# Mutations in a minibinder against 8-oxo-dGTP diphosphatase

The target was 8-oxo-dGTP diphosphatase from Planctomycetota.

Target sequence: MIGVVVREGRFLLIRRSAHVVAPRYYCFPGGGIHPGESEEEALVREFREELAVEVRPIRKIWRSVTPWQVQLSWWSAEIRGETCPTPNPAEVESVHWTTADEMANLPDSLPSNFEFLQAFRNGLIALRVEDAI

Starting binder sequence: MEELFERIWAVLKREYPDSPRLQRKLYRKMKEFLARDLALARELAAASDRQLPMQVNEFAQDYAGKGSYVLR

Computed backbone of the complex, before any changes:
Amino acid sequence: MIGVVVREGRFLLIRRSAHVVAPRYYCFPGGGIHPGESEEEALVREFREELAVEVRPIRKIWRSVTPWQVQLSWWSAEIRGETCPTPNPAEVESVHWTTADEMANLPDSLPSNFEFLQAFRNGLIALRVEDAI
Amino acid sequence: MEELFERIWAVLKREYPDSPRLQRKLYRKMKEFLARDLALARELAAASDRQLPMQVNEFAQDYAGKGSYVLR
């Protein structure tokens, strides 16, 4: 499950740490759903673990399937309060607020980033005022 | 097909140099998956040297989970 946070036209991305699979690759914050956990609960937990922030899940904005047959649920979310995302260095090397153009040109990006970007630019994913844009 | 698997193995050794058990596990799992999806295997065989590692690492994330650490 994947969290989409937007501020001033920029998407919140992370660079994965050297200590996890897909090391040093750019991706959206997120992770797997634990047994008995809702998608919203997983989103809140992942942002807490990776970035030490509380988020409010807003809505599911898209669903995708990777070539490896994994379903990804994409949720818009907003960071609660005045906290800044703080990388958990075990999982996250750095935090990046990127435009769509910047995201398209990042090296070492997971293919799902580009699938999201293509869907976003083609109008399949519409971010609304309610998505805290 | 053997050329594709040699390229995948090279990516795994480069990307996970300190995790030989993870290298072997991912290699075996990718081979099993691609044996059942010839169209994807052809697509990966045509992948550039820049594109192939992106796909290998997405596979790794999909099968090991995002919150998993690289095994050492």

All structures and changes in binding described here were computed by a structure prediction model; nothing was measured in the laboratory.

## Phenylalanine 59 to methionine, arginine 72 to glutamate

The mutant carrying phenylalanine 59 to methionine and arginine 72 to glutamate was expected to enhance affinity relative to the starting design, and it became the running best. Residue 59 lies in the binder's fourth helix, where both phenylalanine and methionine packed against target Trp68. At the C-terminal end, Arg72 had only grazed target His19, and Glu72 made no steady contact. Elsewhere, binder Ser68 gained packing on target Val21, while binder Tyr63 lost a hydrogen bond to the backbone of Trp68. These mixed changes did not clearly explain the gain.

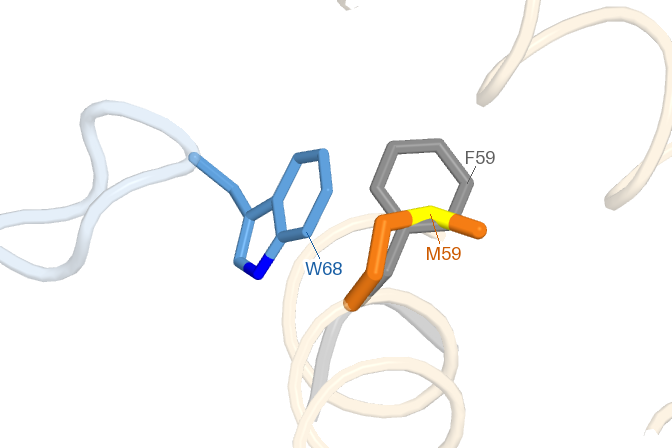
Close-up of phenylalanine 59 to methionine, with the old side chain in gray, the new one in orange and target Trp68 in blue. Dashes in these pictures mark polar contacts in a single prediction; some don't hold up in repeat predictions, and the text doesn't count them.

## Glutamate 15 to lysine, leucine 22 to methionine, aspartate 62 to asparagine, serine 68 to proline

This mutant, with glutamate 15 to lysine, leucine 22 to methionine, aspartate 62 to asparagine and serine 68 to proline, fell far behind the running best in the prediction and was not kept. Positions 15 and 22, in the first two helices, touched the target only lightly before and after. In helix 4, Asn62 kept the hydrogen bond to target Thr66 but lost packing on Thr66 and Trp68. In the following loop, Ser68 had shared a backbone hydrogen bond with Val21; Pro68 lost it. Proline's restricted backbone may have contributed, but the whole pose also shifted, so no single mutation could be blamed.

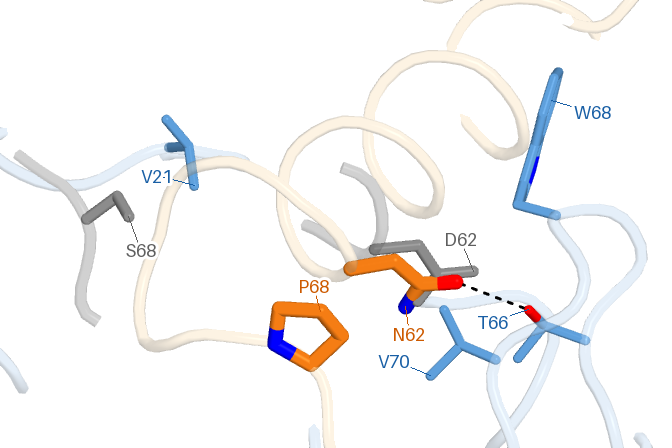
Close-up of aspartate 62 to asparagine and serine 68 to proline, with target Val21, Thr66, Trp68 and Val70 drawn.

## Glutamate 58 to methionine, tyrosine 69 to serine

Predicted binding was greatly reduced by the pair glutamate 58 to methionine and tyrosine 69 to serine, and the running best stood. On helix 4, Glu58 had packed on target Pro111 and hydrogen-bonded to both the side chain and the backbone of Ser112. Met58 packed on Pro67 and Pro111 but made neither hydrogen bond, as expected of a nonpolar side chain. In the C-terminal loop, Tyr69 had packed on His19, Val20 and Ala90, whereas the small Ser69 only brushed the first two. Either loss may have mattered.

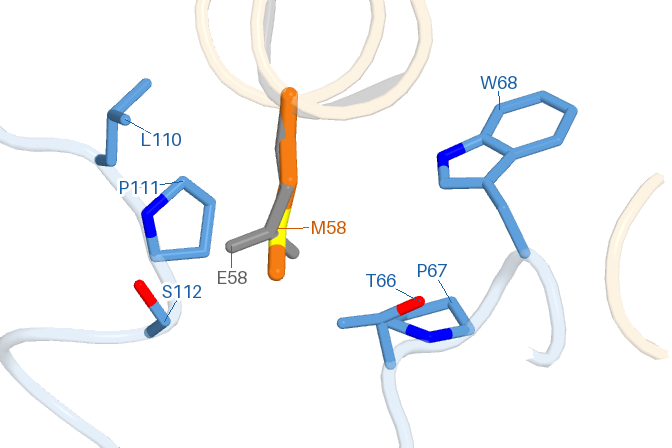
Close-up of glutamate 58 to methionine, with target Thr66, Pro67, Trp68, Leu110, Pro111 and Ser112 drawn.

## Asparagine 57 to histidine, glutamine 61 to isoleucine, lysine 66 to proline, tyrosine 69 to proline

The mutant combining asparagine 57 to histidine, glutamine 61 to isoleucine, lysine 66 to proline and tyrosine 69 to proline outperformed the running best in silico and replaced it. In helix 4, His57 still packed on target Ala22 and Tyr25 but gave up Asn57's hydrogen bond to Tyr25. Ile61 exchanged a hydrogen bond to Arg16 for packing on Arg16, Ala22 and Leu110. In the loop, Pro66 kept the backbone hydrogen bond to Arg16 and packing on Gly31, while losing the lysine side chain's hydrogen bond to the backbone of Phe28. Pro69 touched the target less than Tyr69 had.

A likely contribution was the removal of Lys66's positive charge from beside Arg16, along with the new nonpolar packing by Ile61, though the mutations were not tested separately.

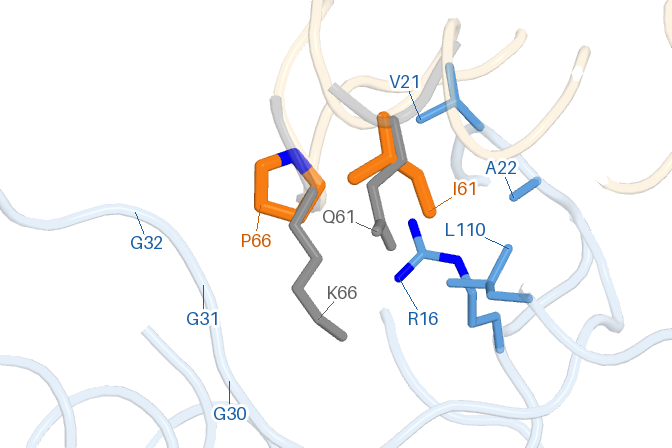
Close-up of lysine 66 to proline and glutamine 61 to isoleucine, with target Arg16, Val21, Ala22, Gly30, Gly31, Gly32 and Leu110 drawn.

## Aspartate 62 to leucine, serine 68 to valine

With aspartate 62 to leucine and serine 68 to valine, the mutant was a poorer predicted binder than the running best, which was retained. Leu62 preserved the packing on target Thr66, Trp68 and Val70 but not Asp62's hydrogen bond to Thr66, which a leucine side chain cannot form. Val68 kept both the backbone hydrogen bond with Val21 and the packing on it. Binder Glu58 also lost contact with Thr66. The missing polar contact was a plausible reason for the decline.

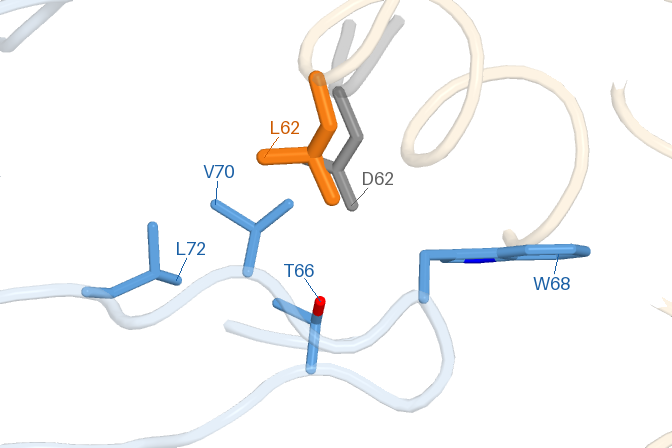
Close-up of aspartate 62 to leucine, with target Thr66, Trp68, Val70 and Leu72 drawn.

## Glutamate 15 to aspartate, histidine 57 to aspartate, proline 66 to leucine, glycine 67 to serine

Glutamate 15 to aspartate, histidine 57 to aspartate, proline 66 to leucine and glycine 67 to serine together were expected to reduce affinity strongly, so the running best was unchanged. Glu15 and Gly67 had made only light contact, with target Pro23 and Val20 respectively. His57 had packed on Ala22 and Tyr25, and Pro66 had used its backbone to hydrogen-bond to Arg16 while packing on Gly31. The model gave no reliable placement for the mutant, so its new contacts could not be read. One possible factor was the smaller, charged Asp57, poorly suited to packing.

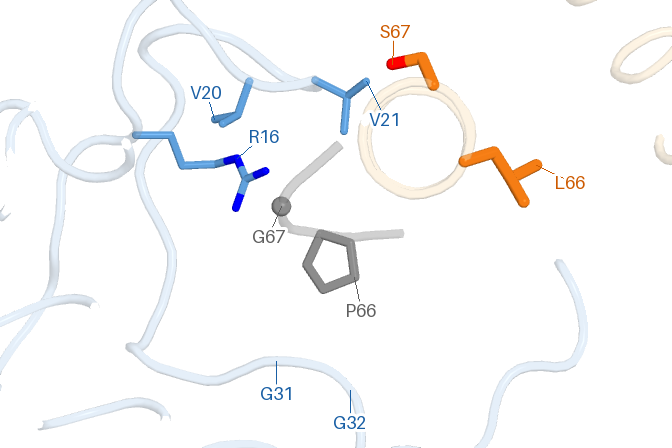
Close-up of proline 66 to leucine and glycine 67 to serine, laid onto the earlier design's pose, with target Arg16, Val20, Val21, Gly31 and Gly32 drawn.

## Glutamine 55 to tryptophan, methionine 59 to phenylalanine

Predicted binding was essentially unchanged by glutamine 55 to tryptophan and methionine 59 to phenylalanine, and the running best was kept. Both sites are in helix 4. Gln55 had skimmed target Pro67, Trp68 and Pro111; the larger, aromatic Trp55 packed on all three. Phe59 held the same contact with Trp68 as Met59. Meanwhile, binder Glu58 gained a hydrogen bond to Trp68 and lost its side-chain bond to Ser112. The added packing may have been offset by this rearrangement.

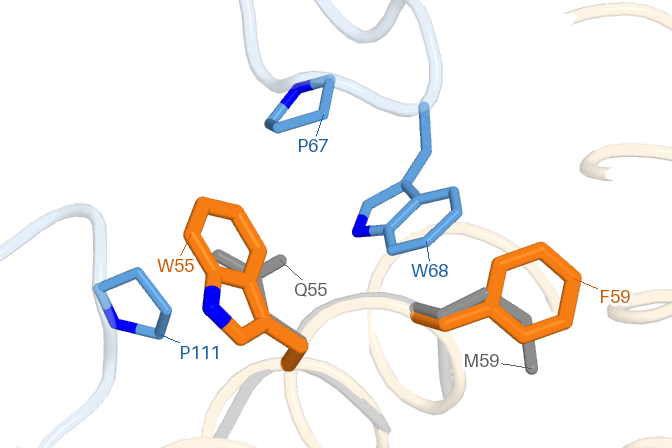
Close-up of glutamine 55 to tryptophan and methionine 59 to phenylalanine, with target Pro67, Trp68 and Pro111 drawn.

## Glutamate 15 to arginine, leucine 22 to lysine, proline 66 to aspartate, valine 70 to isoleucine

The mutant with glutamate 15 to arginine, leucine 22 to lysine, proline 66 to aspartate and valine 70 to isoleucine came out far behind in the prediction and was set aside. In the running best, residues 15 and 22 lay at the edge of the contact, near target Pro23 and Val21. Pro66 met Arg16 and Gly31, while Val70 formed a backbone hydrogen bond with His19 and packed on His19, Val20 and Pro23. No dependable pose emerged for the mutant, leaving the cause unresolved among the four mutations.

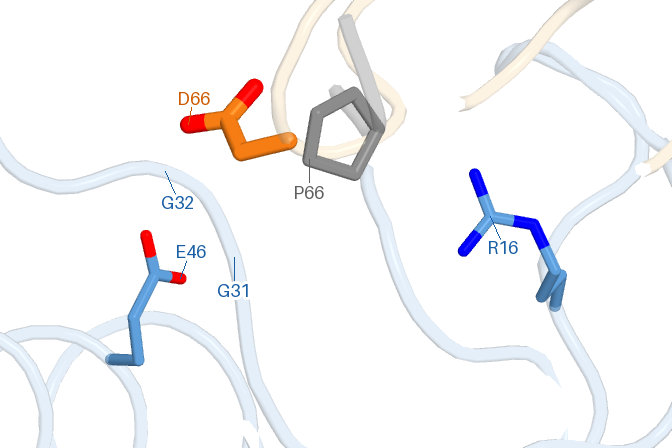
Close-up of proline 66 to aspartate, with target Arg16, Gly31, Gly32 and Glu46 drawn.

## Leucine 44 to valine, aspartate 62 to phenylalanine

Leucine 44 to valine and aspartate 62 to phenylalanine made a much poorer predicted binder, and the running best remained in place. Val44, in helix 3, still packed on target Trp68. Phe62 lost the hydrogen bond to Thr66 and the contact with Trp68, packing instead on Thr66, Val70 and Leu72. Contacts from binder Met54 to Phe114, Glu58 to Thr66 and Pro66 to Gly31 also disappeared. Phenylalanine's bulk and lack of a hydrogen-bonding side chain may have disturbed this area.

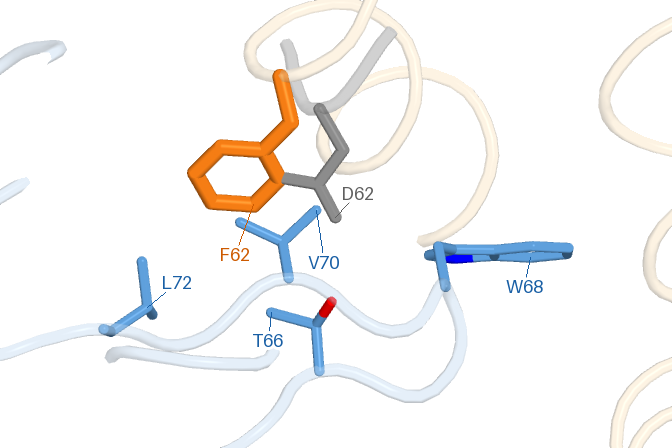
Close-up of aspartate 62 to phenylalanine, with target Thr66, Trp68, Val70 and Leu72 drawn.

## Leucine 34 to methionine, glutamate 58 to valine, aspartate 62 to isoleucine, valine 70 to tyrosine

The combination of leucine 34 to methionine, glutamate 58 to valine, aspartate 62 to isoleucine and valine 70 to tyrosine underperformed the running best by a large margin in silico and was discarded. Leu34 in helix 2 had packed on target Trp68. Glu58 and Asp62 had supplied hydrogen bonds to Ser112 and Thr66, and Val70 had fitted against His19, Val20 and Pro23. Valine and isoleucine side chains cannot replace those hydrogen bonds, a probable handicap, although the mutant's own pose was too uncertain to confirm it.

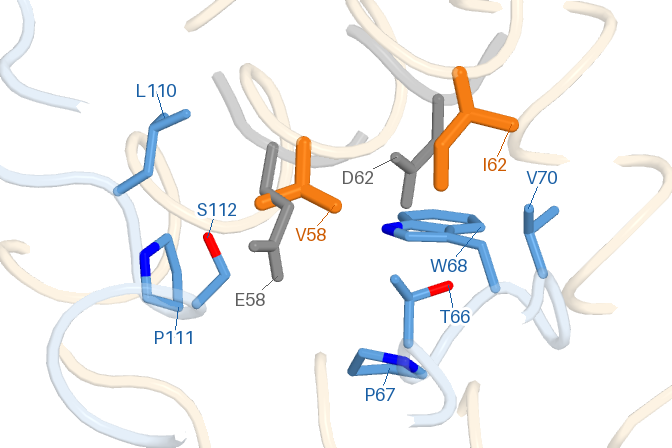
Close-up of glutamate 58 to valine and aspartate 62 to isoleucine, with target Thr66, Pro67, Trp68, Val70, Leu110, Pro111 and Ser112 drawn.

## Leucine 40 to phenylalanine, methionine 54 to valine, glutamate 58 to aspartate, proline 69 to valine

Affinity was expected to be reduced sharply by leucine 40 to phenylalanine, methionine 54 to valine, glutamate 58 to aspartate and proline 69 to valine, so the running best carried on. Leu40 had packed on target Pro67 and Trp68, and Met54 on Tyr25, Pro111 and Phe114. Glu58 had bonded to Ser112, while Pro69 made only slight contact. Val54 and Asp58 are both shorter than the residues they replaced and may have reached the target less well, but the model offered no trustworthy pose to test this.

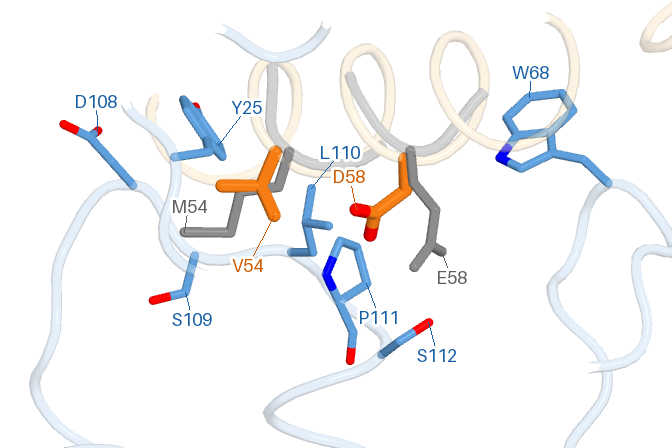
Close-up of glutamate 58 to aspartate and methionine 54 to valine, laid onto the earlier design's pose, with target Tyr25, Trp68, Asp108, Ser109, Leu110, Pro111 and Ser112 drawn.

## Phenylalanine 33 to tyrosine, histidine 57 to methionine, methionine 59 to asparagine, valine 70 to threonine

The mutant bearing phenylalanine 33 to tyrosine, histidine 57 to methionine, methionine 59 to asparagine and valine 70 to threonine was a far poorer predicted binder and did not displace the running best. Phe33 in helix 2 had packed on target Trp68 and Gln69, and Met59 on Trp68. His57 had covered Ala22 and Tyr25, with Val70 against His19, Val20 and Pro23. Asn59 and Thr70 put polar groups where nonpolar side chains had packed, a possible cost. The mutant's placement was not resolved with confidence.

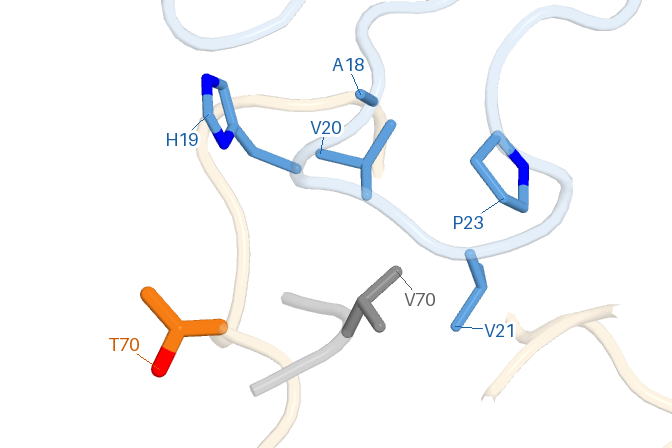
Close-up of valine 70 to threonine, laid onto the earlier design's pose, with target Ala18, His19, Val20, Val21 and Pro23 drawn.

## Methionine 54 to asparagine, aspartate 62 to leucine

Methionine 54 to asparagine with aspartate 62 to leucine came out behind the running best in the prediction, and was not carried forward. Asn54 gained a hydrogen bond to target Tyr25 and still packed on Tyr25 and Pro111, but lost Phe114. Leu62 again kept its packing on Thr66, Trp68 and Val70 without the hydrogen bond to Thr66. The reduced nonpolar contact at position 54 and the lost polar contact at 62 could each have contributed.

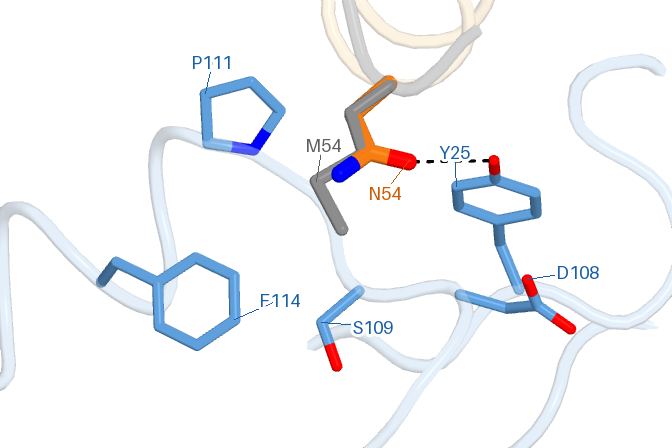
Close-up of methionine 54 to asparagine, with target Tyr25, Asp108, Ser109, Pro111 and Phe114 drawn.

## Histidine 57 to glutamine, valine 70 to isoleucine

For histidine 57 to glutamine and valine 70 to isoleucine, predicted binding was reduced, and the running best held. Gln57 packed on the same target residues, Ala22 and Tyr25, as His57. Ile70 likewise retained the backbone hydrogen bond with His19 and the packing on His19, Val20 and Pro23. The listed contacts therefore gave no explanation for the decline.

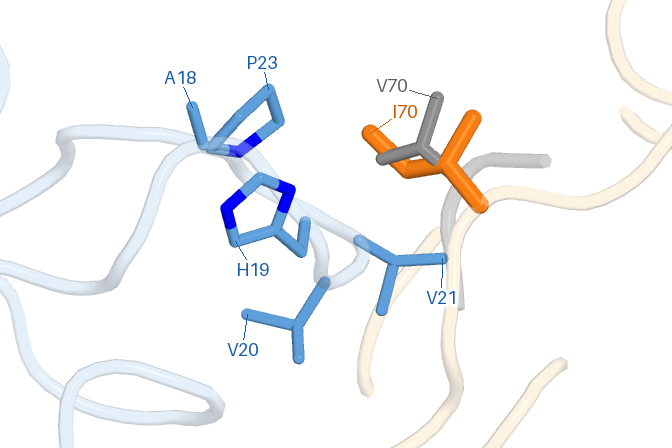
Close-up of valine 70 to isoleucine, with target Ala18, His19, Val20, Val21 and Pro23 drawn.

## Tyrosine 16 to phenylalanine, glutamate 58 to histidine, tyrosine 63 to methionine, valine 70 to leucine

Tyrosine 16 to phenylalanine, glutamate 58 to histidine, tyrosine 63 to methionine and valine 70 to leucine together fell well short of the running best in silico, which was retained. Tyr16, in the loop after helix 1, had packed on target Val21 and Pro23 and hydrogen-bonded to the backbone of Ala22. Phenylalanine has no hydroxyl for that bond, one likely weakness. Glu58 had held Ser112, Tyr63 had lightly touched Trp68, and Val70 had packed around His19. The mutant's contacts could not be established.

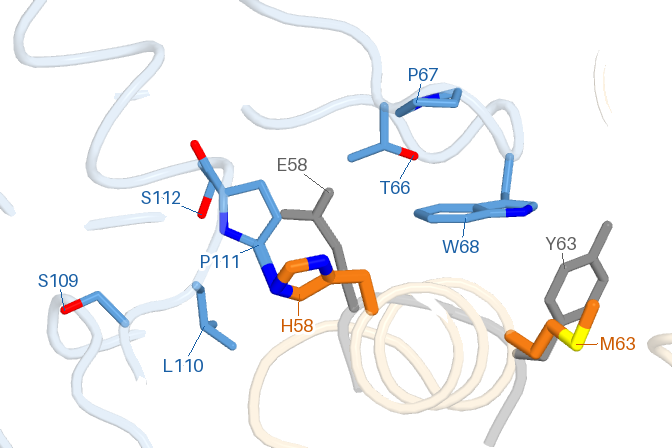
Close-up of glutamate 58 to histidine and tyrosine 63 to methionine, with target Thr66, Pro67, Trp68, Ser109, Leu110, Pro111 and Ser112 drawn.

## Leucine 44 to tryptophan, glutamine 55 to phenylalanine, histidine 57 to tyrosine, proline 69 to glutamine

A large loss of affinity was predicted for leucine 44 to tryptophan, glutamine 55 to phenylalanine, histidine 57 to tyrosine and proline 69 to glutamine, leaving the running best as it was. Leu44 had packed on target Trp68, and His57 on Ala22 and Tyr25; Gln55 and Pro69 had been peripheral. Three of the replacements introduced larger aromatic side chains, which may have been hard to accommodate together. Without a reliable pose, that remained a guess.

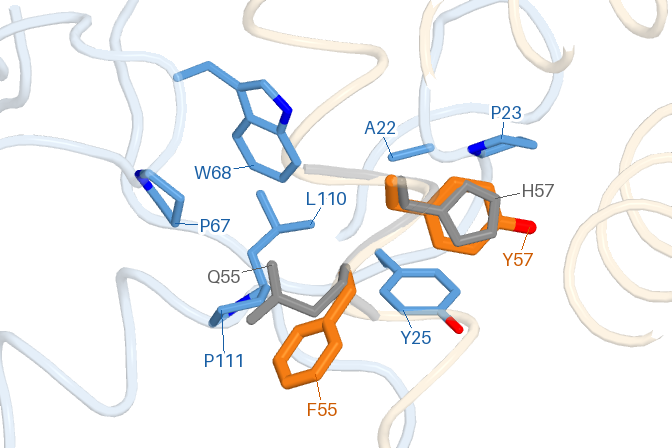
Close-up of histidine 57 to tyrosine and glutamine 55 to phenylalanine, with target Ala22, Pro23, Tyr25, Pro67, Trp68, Leu110 and Pro111 drawn.

## Phenylalanine 33 to tyrosine, isoleucine 61 to arginine, aspartate 62 to asparagine, serine 68 to tyrosine

The mutant with phenylalanine 33 to tyrosine, isoleucine 61 to arginine, aspartate 62 to asparagine and serine 68 to tyrosine was expected to bind much less tightly than the running best, which stayed in place. Tyr33 gained a hydrogen bond to the backbone of target Trp68 but lost Gln69. Arg61 bonded to Ser112 yet sat near Arg16, where like charges probably repelled. Asn62 kept its bond to Thr66 but lost Trp68, and Tyr68 lost the backbone hydrogen bond and packing at Val21.

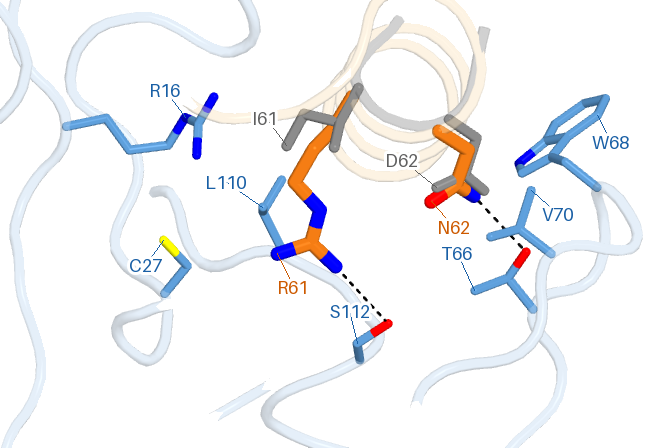
Close-up of isoleucine 61 to arginine and aspartate 62 to asparagine, with target Arg16, Cys27, Thr66, Trp68, Val70, Leu110 and Ser112 drawn.

## Tyrosine 16 to tryptophan, phenylalanine 33 to tryptophan, methionine 59 to leucine, aspartate 62 to asparagine

Tyrosine 16 to tryptophan, phenylalanine 33 to tryptophan, methionine 59 to leucine and aspartate 62 to asparagine gave a mutant far behind the running best in the prediction, and it was rejected. Tyr16 had joined packing on target Val21 and Pro23 to a hydrogen bond with the backbone of Ala22. Phe33 and Met59 had packed on Trp68, and Asp62 had bonded to Thr66. The larger tryptophans may have fitted poorly, but no confident placement was available to show which mutation did the damage.

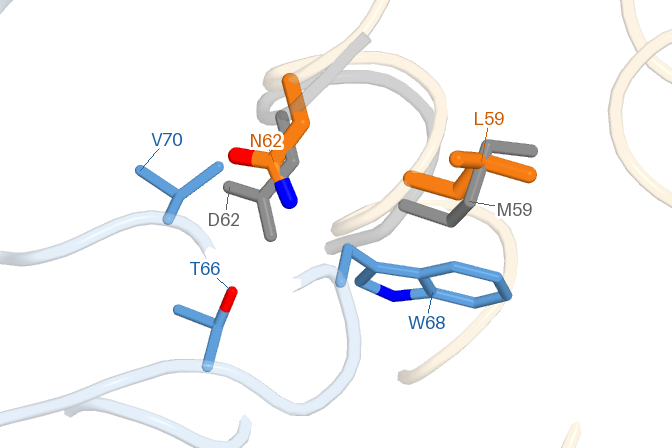
Close-up of aspartate 62 to asparagine and methionine 59 to leucine, with target Thr66, Trp68 and Val70 drawn.

## Best predicted design

The best design overall was the mutant that introduced His57, Ile61, Pro66 and Pro69 on top of Met59 and Glu72. It was a far better predicted binder than the starting design.

Final binder sequence: MEELFERIWAVLKREYPDSPRLQRKLYRKMKEFLARDLALARELAAASDRQLPMQVHEMAIDYAGPGSPVLE

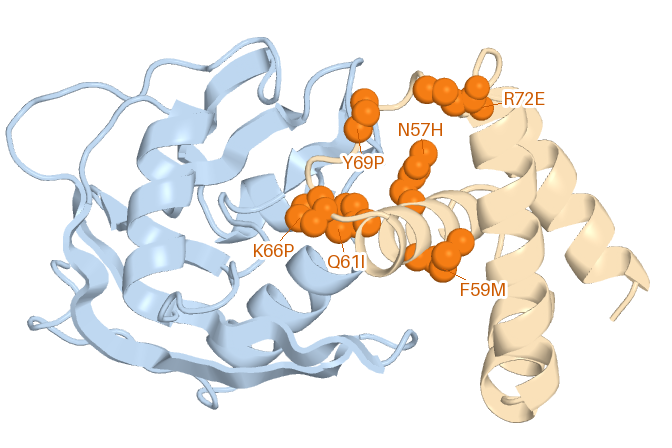
The whole final complex, with the target in pale blue, the binder in pale orange and the side chains that differ from the start shown as orange spheres.

## What this target wants from a binder

The predictions favored a nonpolar surface around target Trp68, built from binder Met30, Phe33, Leu34, Leu40, Leu44 and residue 59. Methionine and phenylalanine both made the contact at 59, while the mutants with asparagine or leucine there fared much worse in combination with other changes.

Beside this surface, they favored acids at two positions: Glu58, bonded to Ser112, and Asp62, bonded to Thr66. Every mutant that replaced either one did worse, including those in which Asn62 kept its hydrogen bond. At the neighboring edge, Tyr16 suited a site needing both an aromatic ring and a hydrogen bond, and His57 packed on Ala22 and Tyr25. A nonpolar side chain at 61 and an uncharged residue at 66 appeared to suit the surroundings of Arg16; added positive charge there is best avoided.

In the C-terminal loop, the predictions favored small Ser68 and compact Val70, both with backbone hydrogen bonds to the target. Even substitutions that preserved their contacts accompanied weaker predicted binding. Because every mutant combined at least two mutations, these preferences remain provisional for each position on its own.